# Designing a helical binder against a rhodanese domain

Target, a rhodanese domain-containing protein from Cyanophyceae: MTNNLFSSISHHQPSIEAESDVHVIKSRLEWGEPAFTILDVRDRSIYNEGHIMGAMSMPIDGLADRAGSSLDHKRDIYVYGMNEEQTTQAAQTLRSAGFFNVSKIKGGFGAWKAIGGATEGIIEALTLPGADDYNVVSRIQNHLEHQQK

Starting binder, a 94-residue minibinder: DEELREFFLAEIRLIEYRFRVNSKRLEKLMEKKGASREIRRRFMTALRQRFRREMAKNLGKLKNRKEFDAFMYKLWGALEKYAFEVLEALDEAD

Co-folded model of the target and the binder:
């Protein structure tokens, strides 16, 4: 079977649960339906050091107002904080602000790193990715540098 | 406005990451189908050029999150179509 390669690996995601395992997030990030947002509600400085690939920084202070001004209330949102308590507080804040599809990322950034999830940030950018990711990034960067002109 | 700019930057990083991951999978599948290194290089170069063209054509025109979502679906569909055409060509060459 040779047709629809990306269709067979790009899969329509079911409705999101109140809490999600990091493997579910990784699968959606890489292969799943787009139109979702990952919110990092930790302090901006901690976000800058390292965070989940594609996550937006939206610190917990003022979260309801900032999310309300920039995100559709029906958008799928995956949220993580510094610990379970902050993550739960963030999810509660978002749900109370009228967001319908909020999911806590179980285990947060630590669990994400433990499964080899892709990361961004100053410190995380200096840390080598897994061998597979490192090889791909290096080859693509070299190629893109020759083509960016 | 600040939040919208942060959204755009995050989405661009996500688009580039997804492209890299899916390009790697396509190249591996081409290799399994017997495509030589030279053939794979040609097709991956064409795929990257098409991706860059679509990004350059569209990013400056996107004004909100809804338009970005629509672009993501369209870009994904176009990349799927290209991958399908490449794999069909390899099967027909046999």
């Amino acid at each position: 079977m040779t047709n629809n390669l990306f269709s067979s690996i790009s899969h329509h995601q079911p409705s999101i649960e109140a809490e999600s395992d990091v493997h579910v997030i990784k699968s959606r990030l890489e292969w799943g339906e787009p139109a979702f947002t990952i919110l990092d509600v930790r302090d901006r400085s901690i976000y800058n050091e390292g965070h989940i690939m594609g996550a937006m920084s939206m610190p917990i202070d003022g979260l309801a107002d900032r999310a309300g001004s920039s995100l559709d209330h029906k958008r799928d949102i995956y949220v993580y904080g510094m610990n379970e308590e902050q993550t739960t507080q963030a999810a509660q804040t978002l749900r109370s602000a009228g967001f319908f599809n909020v999911s806590k990322i179980k285990g947060g950034f630590g669990a994400w790193k433990a499964i080899g999830g892709a990361t961004e940030g100053i410190i995380e950018a200096l840390t080598l990715p897994g061998a597979d990711d490192y090889n791909v990034v290096s080859r693509i960067q070299n190629h893109l540098e020759h083509q960016q002109k | 406005d600040e939040e919208l700019r942060e959204f755009f930057l995050a989405e661009i990083r996500l688009i580039e990451y997804r492209f890299r991951v899916n390009s790697k999978r396509l190249e591996k599948l081409m290799e399994k189908k017997g495509a030589s290194r030279e053939i794979r290089r040609r097709f991956m170069t064409a795929l990257r050029q098409r991706f860059r063209r679509e990004m350059a054509k569209n990013l400056g025109k996107l004004k909100n999150r809804k338009e970005f979502d629509a672009f993501m679906y369209k870009l994904w569909g176009a990349l799927e179509k290209y991958a399908f055409e490449v794999l069909e060509a390899l099967d027909e060459a046999d």

Rhodanese domains are best known from sulfur-transfer enzymes. Nobody measured binding here: every structure, contact and effect below was computed by a structure prediction model.

The target site mixed greasy and charged patches. F6, L29, W31, P34, M53 and M56 offered hydrophobic surface, while R44, R66, R75, E30, E33 and E120 offered charge. The binder met it mainly with helices 1 and 3. On helix 1, L14 and Y17 lay against the target's L29, E6 paired with R44, E11 with R75, and R13 with E120. On helix 3, Y73 met E33 and P34, D69 paired with R75, and W76 and E80 sat against F6.

Each variant was compared with the parent sequence, meaning the best design up to that point.

## 1. R20K

The first mutation was R to K at position 20, on helix 1. It was predicted to leave affinity about where it was, so the parent sequence stayed as it was. R20 had made only a glancing contact with the target's M53, and K20 made none that lasted. With so little at stake at this position, and the positive charge kept, a neutral result seems reasonable.

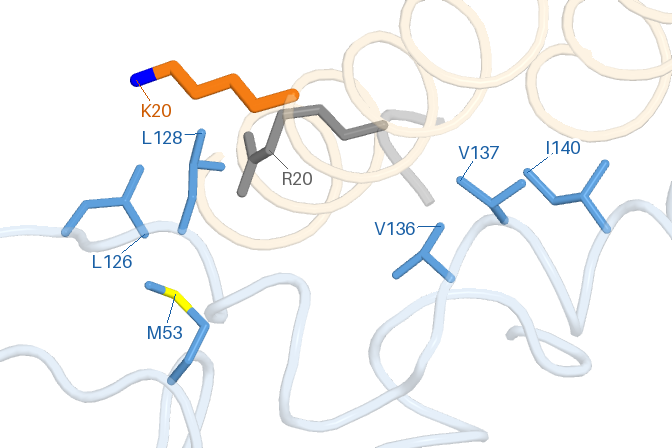
R20K, with the old side chain in gray, the new one in orange and target residues, including M53 and L126, in blue. Here and below, any dashes link polar atoms that lie close in one sampled model; the discussion ignores those that don't recur across predictions.

## 2. R25K

Next came R to K at position 25, further along helix 1. No clear change in affinity was expected, and R25 was retained. The arginine had rested against the target's W31, and the lysine did the same. Both are long, positively charged side chains, which probably explains why the swap was tolerated.

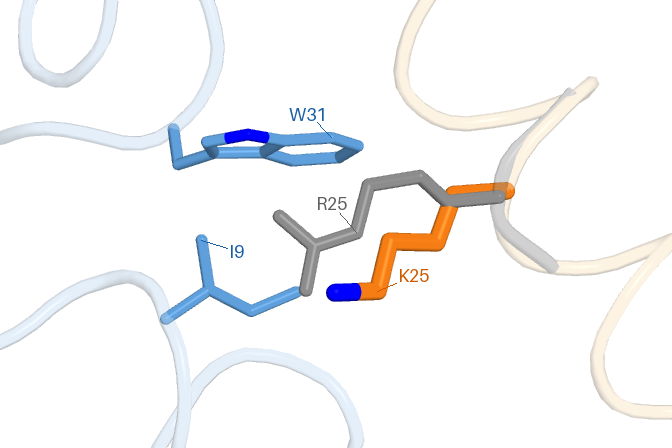
R25K beside target residues I9 and W31, with the old binder laid onto the new pose.

## 3. R52N

This variant moved to helix 2, with R to N at position 52. Predicted affinity was again essentially unchanged, and the mutation was not carried forward. R52 had no lasting contact with the target. N52 gained one with V136, while the binder's E3 lost its contact with S70. A small polar side chain against a greasy valine would not be expected to add much.

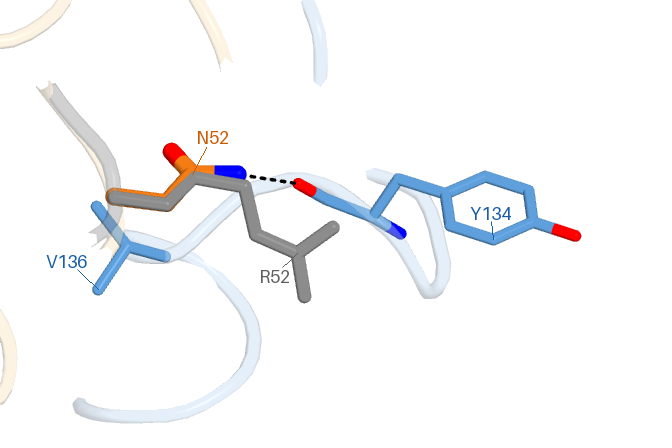
R52N near target residues Y134 and V136, with the old binder laid onto the new pose.

## 4. E3D

Here E became D at position 3, near the start of helix 1. The mutation was expected to enhance affinity, and it entered the parent sequence. E3 had sat against the target's R66 and S70. D3 gave up S70 but formed a salt bridge with R66. Both residues are acidic, so the shorter side chain may simply have suited this spot better.

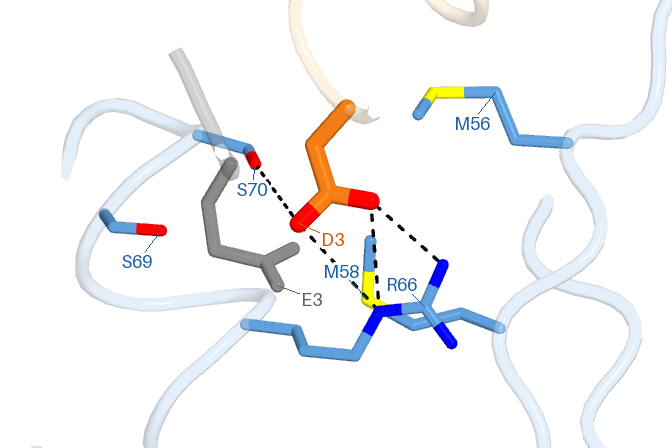
E3D facing target residues R66, S69 and S70.

## 5. E6Q, F7M and L9I

Three helix 1 mutations arrived together: E to Q at position 6, F to M at position 7, and L to I at position 9. As a set they were predicted to be neutral, and none was kept. Q6 lost the salt bridge between E6 and the target's R44, but its side chain hydrogen-bonded to the backbone of S57 and touched M56. M7 kept F7's contact with M56 and lost those with L71 and R75. I9 settled against Q141. Gains and losses may have offset each other, though the set cannot show what each mutation did alone.

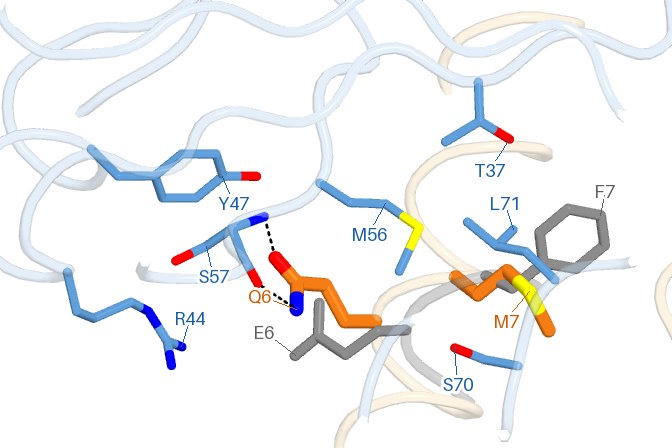
E6Q and F7M among target residues R44, M56, S57 and L71.

## 6. E80L

On helix 3, E was changed to L at position 80. The model forecast a gain in affinity, and L80 joined the parent sequence. The glutamate had lain against the target's F6, and the leucine moved to I9. As the pose shifted, the binder's R18 reached W31 and Y73 reached A35. A greasy side chain is a more natural neighbor than an acid for this hydrophobic patch, which is a likely reason for the gain.

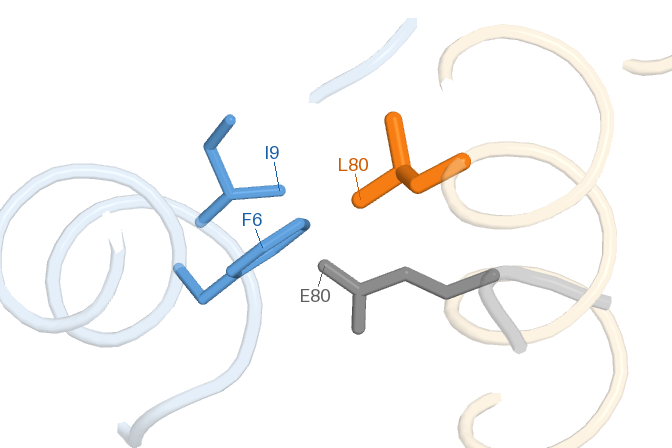
E80L beside target residues F6 and I9.

## 7. N22R

This variant carried N to R at position 22, on the stretch of helix 1 facing the target's E30 and W31. It was expected to reduce affinity sharply, and N22 stayed. Position 22 itself looked no poorer: R22 kept the hydrogen bond to the backbone of E30 and added contact with W31. The damage appeared around it, where R18 lost W31, Y73 lost A35 and W76 lost G32. The bulkier arginine may have disturbed the fit of its neighbors.

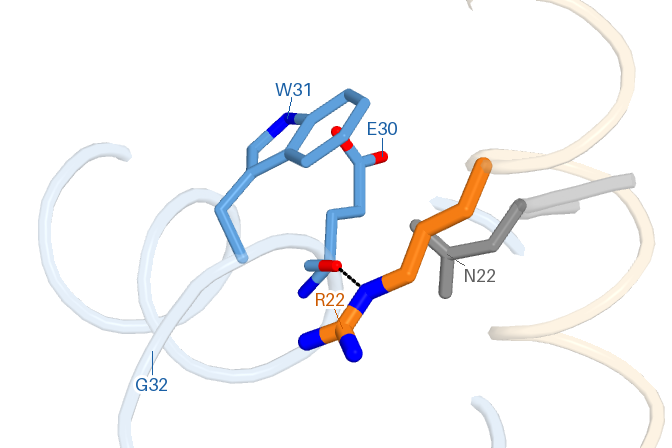
N22R at target residues E30, W31 and G32.

## 8. R13K

Back on helix 1, R was replaced by K at position 13. Little or no effect on affinity was predicted, so the parent sequence kept R13. The arginine had formed a salt bridge with the target's E120, whereas the lysine only grazed E120 and M53. Since the positive charge remained near E120, some of the attraction may have survived.

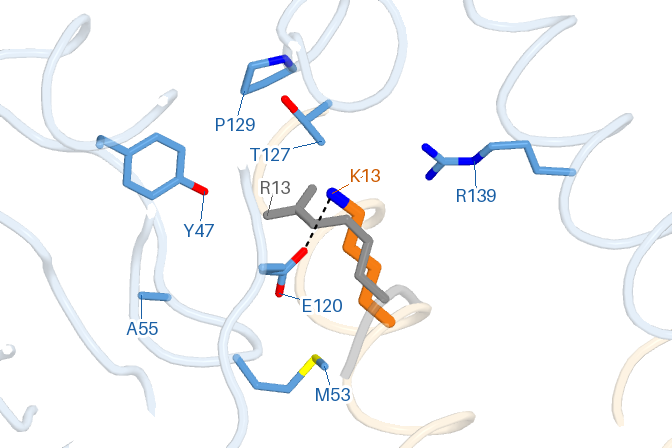
R13K near target residues M53, A55 and E120.

## 9. E11Q, G60P and R65E

Another set of three followed: E to Q at position 11 on helix 1, G to P at position 60 on helix 2, and R to E at position 65 on helix 3. Together they gave a predicted gain, and all three were carried forward. E11 had formed a salt bridge with the target's R75, and Q11 had only loose contact there. E65 took over that pairing, replacing an arginine that had bonded to the backbone of S70. Position 60 touched nothing before or after. Opposite charges now met at positions 65 and 75, which may have helped, but the three effects were never separated.

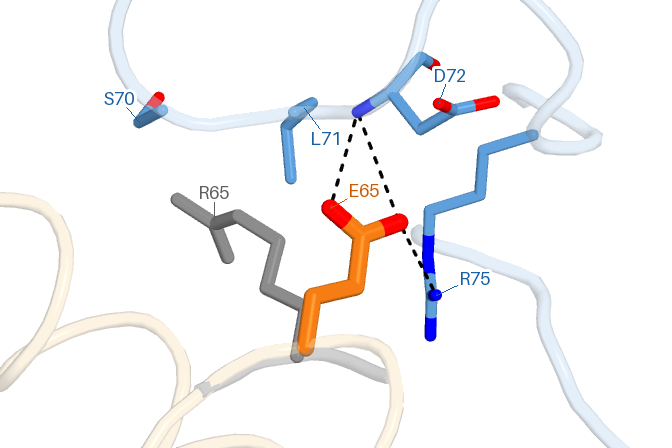
R65E beside target residues S70, L71, D72 and R75, with the old binder laid onto the new pose.

## 10. K32R

At position 32, near the end of helix 1, K became R. Predicted affinity held level, and K32 was retained. Neither side chain had a lasting contact with the target, and the positive charge was the same, so there was little reason to expect a difference.

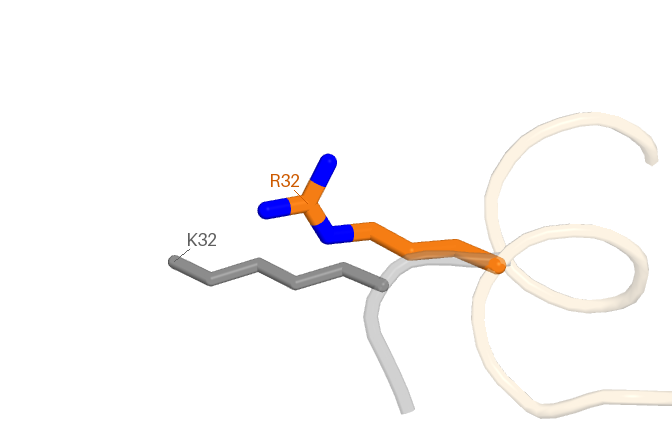
K32R, where no target residue is close enough to be drawn.

## 11. V21L

The next mutation was V to L at position 21, in the middle of helix 1. It was expected to improve affinity, and L21 entered the parent sequence. V21 had touched only the target's E30, while L21 reached K26 and L29 as well. Elsewhere, Q11 now hydrogen-bonded to R75 and to the backbone of F36, although R13 lost its bonds to Y47 and A55. The larger hydrophobic side chain probably covered more of the surface around L29.

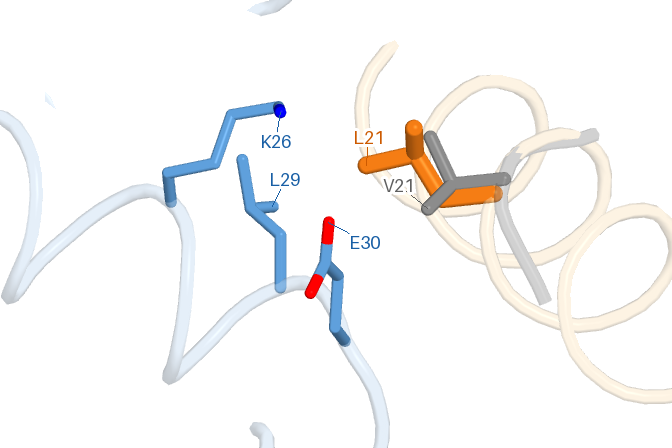
V21L against target residues K26, L29 and E30, with the old binder laid onto the new pose.

## 12. D1N, K24L and Y73R

This variant combined D to N at position 1, K to L at position 24, and Y to R at position 73 on helix 3. A large predicted loss followed, and all three were dropped. Positions 1 and 24 had no lasting target contact in either version. Y73 had hydrogen-bonded to the target's E33 and lain against P34 and A35. R73 formed a salt bridge with E33 but lost A35, and W76 lost its hydrogen bonds to the backbone of W31 and G32. Losing an aromatic ring beside P34 may have hurt, though the set does not prove it.

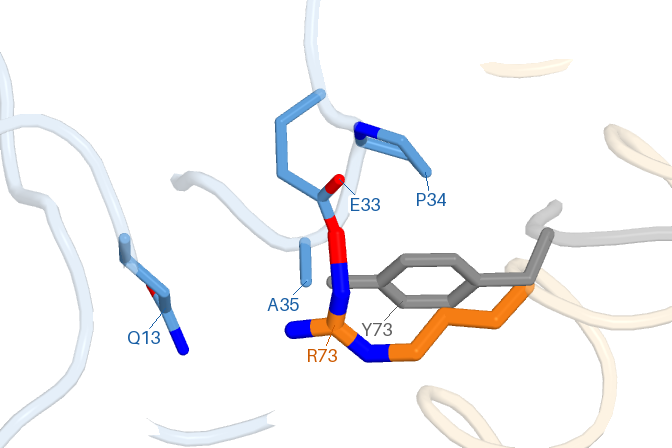
Y73R near target residues E33, P34 and A35.

## 13. N22R

N to R at position 22 came up again, now in a parent sequence that also held Q11, L21, P60 and E65. Affinity was expected to fall, though less steeply than the first time, and N22 stayed. R22 hydrogen-bonded to the backbone of L29, E30 and G32 but lost N22's contact with W31. D3 also lost its packing against R66, and Y73 again lost A35. Extra hydrogen bonds evidently did not make up for it, and the arginine's size remains a plausible cause.

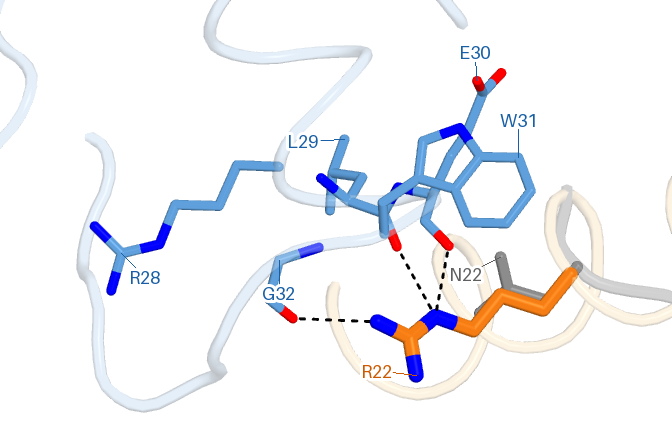
N22R among target residues L29, E30, W31 and G32.

## 14. K63I

In the loop before helix 3, K was changed to I at position 63. The model predicted a severe loss of affinity, and K63 was kept. Neither residue had a lasting contact with the target, so direct contacts do not explain the result. The pose did shift, and W76 lost its hydrogen bonds to the backbone of W31 and G32, but why a loop mutation would cause that is unclear.

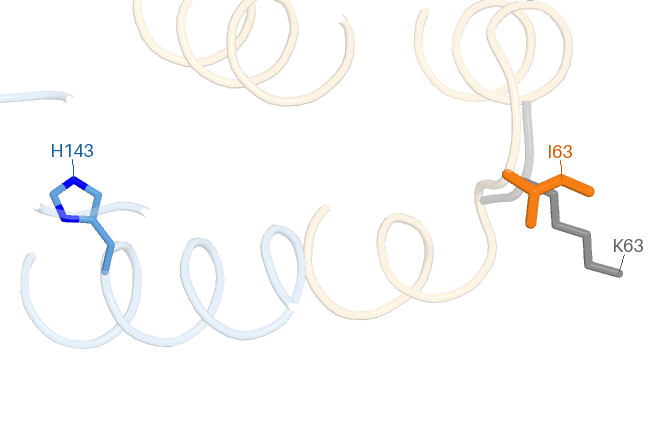
K63I, with target residue H143 drawn.

## 15. R13K, N22R and D94Q

The last variant joined R to K at position 13, N to R at position 22, and D to Q at position 94, in the tail. It was expected to reduce affinity heavily, and the parent sequence stood. K13 kept the salt bridge with the target's E120, and position 94 touched nothing. R22 again lost W31, while Y73 lost A35 and W76 lost its backbone hydrogen bonds. N22R is the likeliest culprit, given its earlier results, but D94Q was never tested alone.

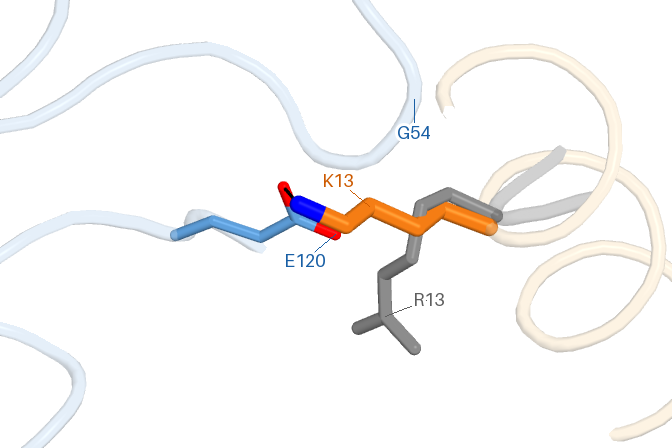
R13K near target residues G54 and E120, with the old binder laid onto the new pose.

## The final design

The best design carried E3D, E11Q, V21L, G60P, R65E and E80L, and its predicted affinity was far better than that of the starting binder.

Final binder: DEDLREFFLAQIRLIEYRFRLNSKRLEKLMEKKGASREIRRRFMTALRQRFRREMAKNLPKLKNEKEFDAFMYKLWGALLKYAFEVLEALDEAD

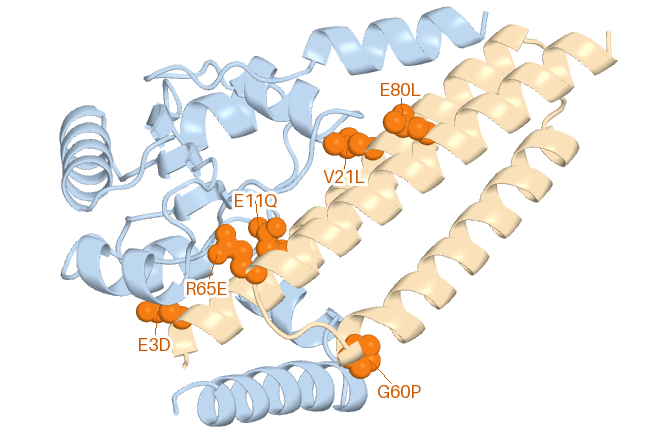
The whole final complex, with the target in pale blue, the binder in pale orange and the side chains that differ from the start as orange spheres.

## What this target wants from a binder

The predictions favored acids opposite the target's arginines. Aspartate was preferred to glutamate at position 3, facing R66. Glutamate at position 65 joined D69 around R75, though it was tested only alongside E11Q and G60P.

They also favored leucine where the surface is greasy: at position 21, over K26 and L29, and at position 80, near I9 and W31. Position 22 was best left as asparagine. Arginine there was predicted to cost affinity every time, even when its own hydrogen bonds held or increased.

Y73 and W76 appeared to anchor helix 3 along the stretch from W31 to A35. Y73R fared badly, but only in a set, and W76 was never mutated. Still, W76 lost contacts in most of the variants with predicted losses, so it looks worth protecting.

Lysine did as well as arginine at positions 20 and 25, and at position 13 when tested alone. Position 63 is a caution: a residue without target contacts can still matter, and isoleucine there is best avoided.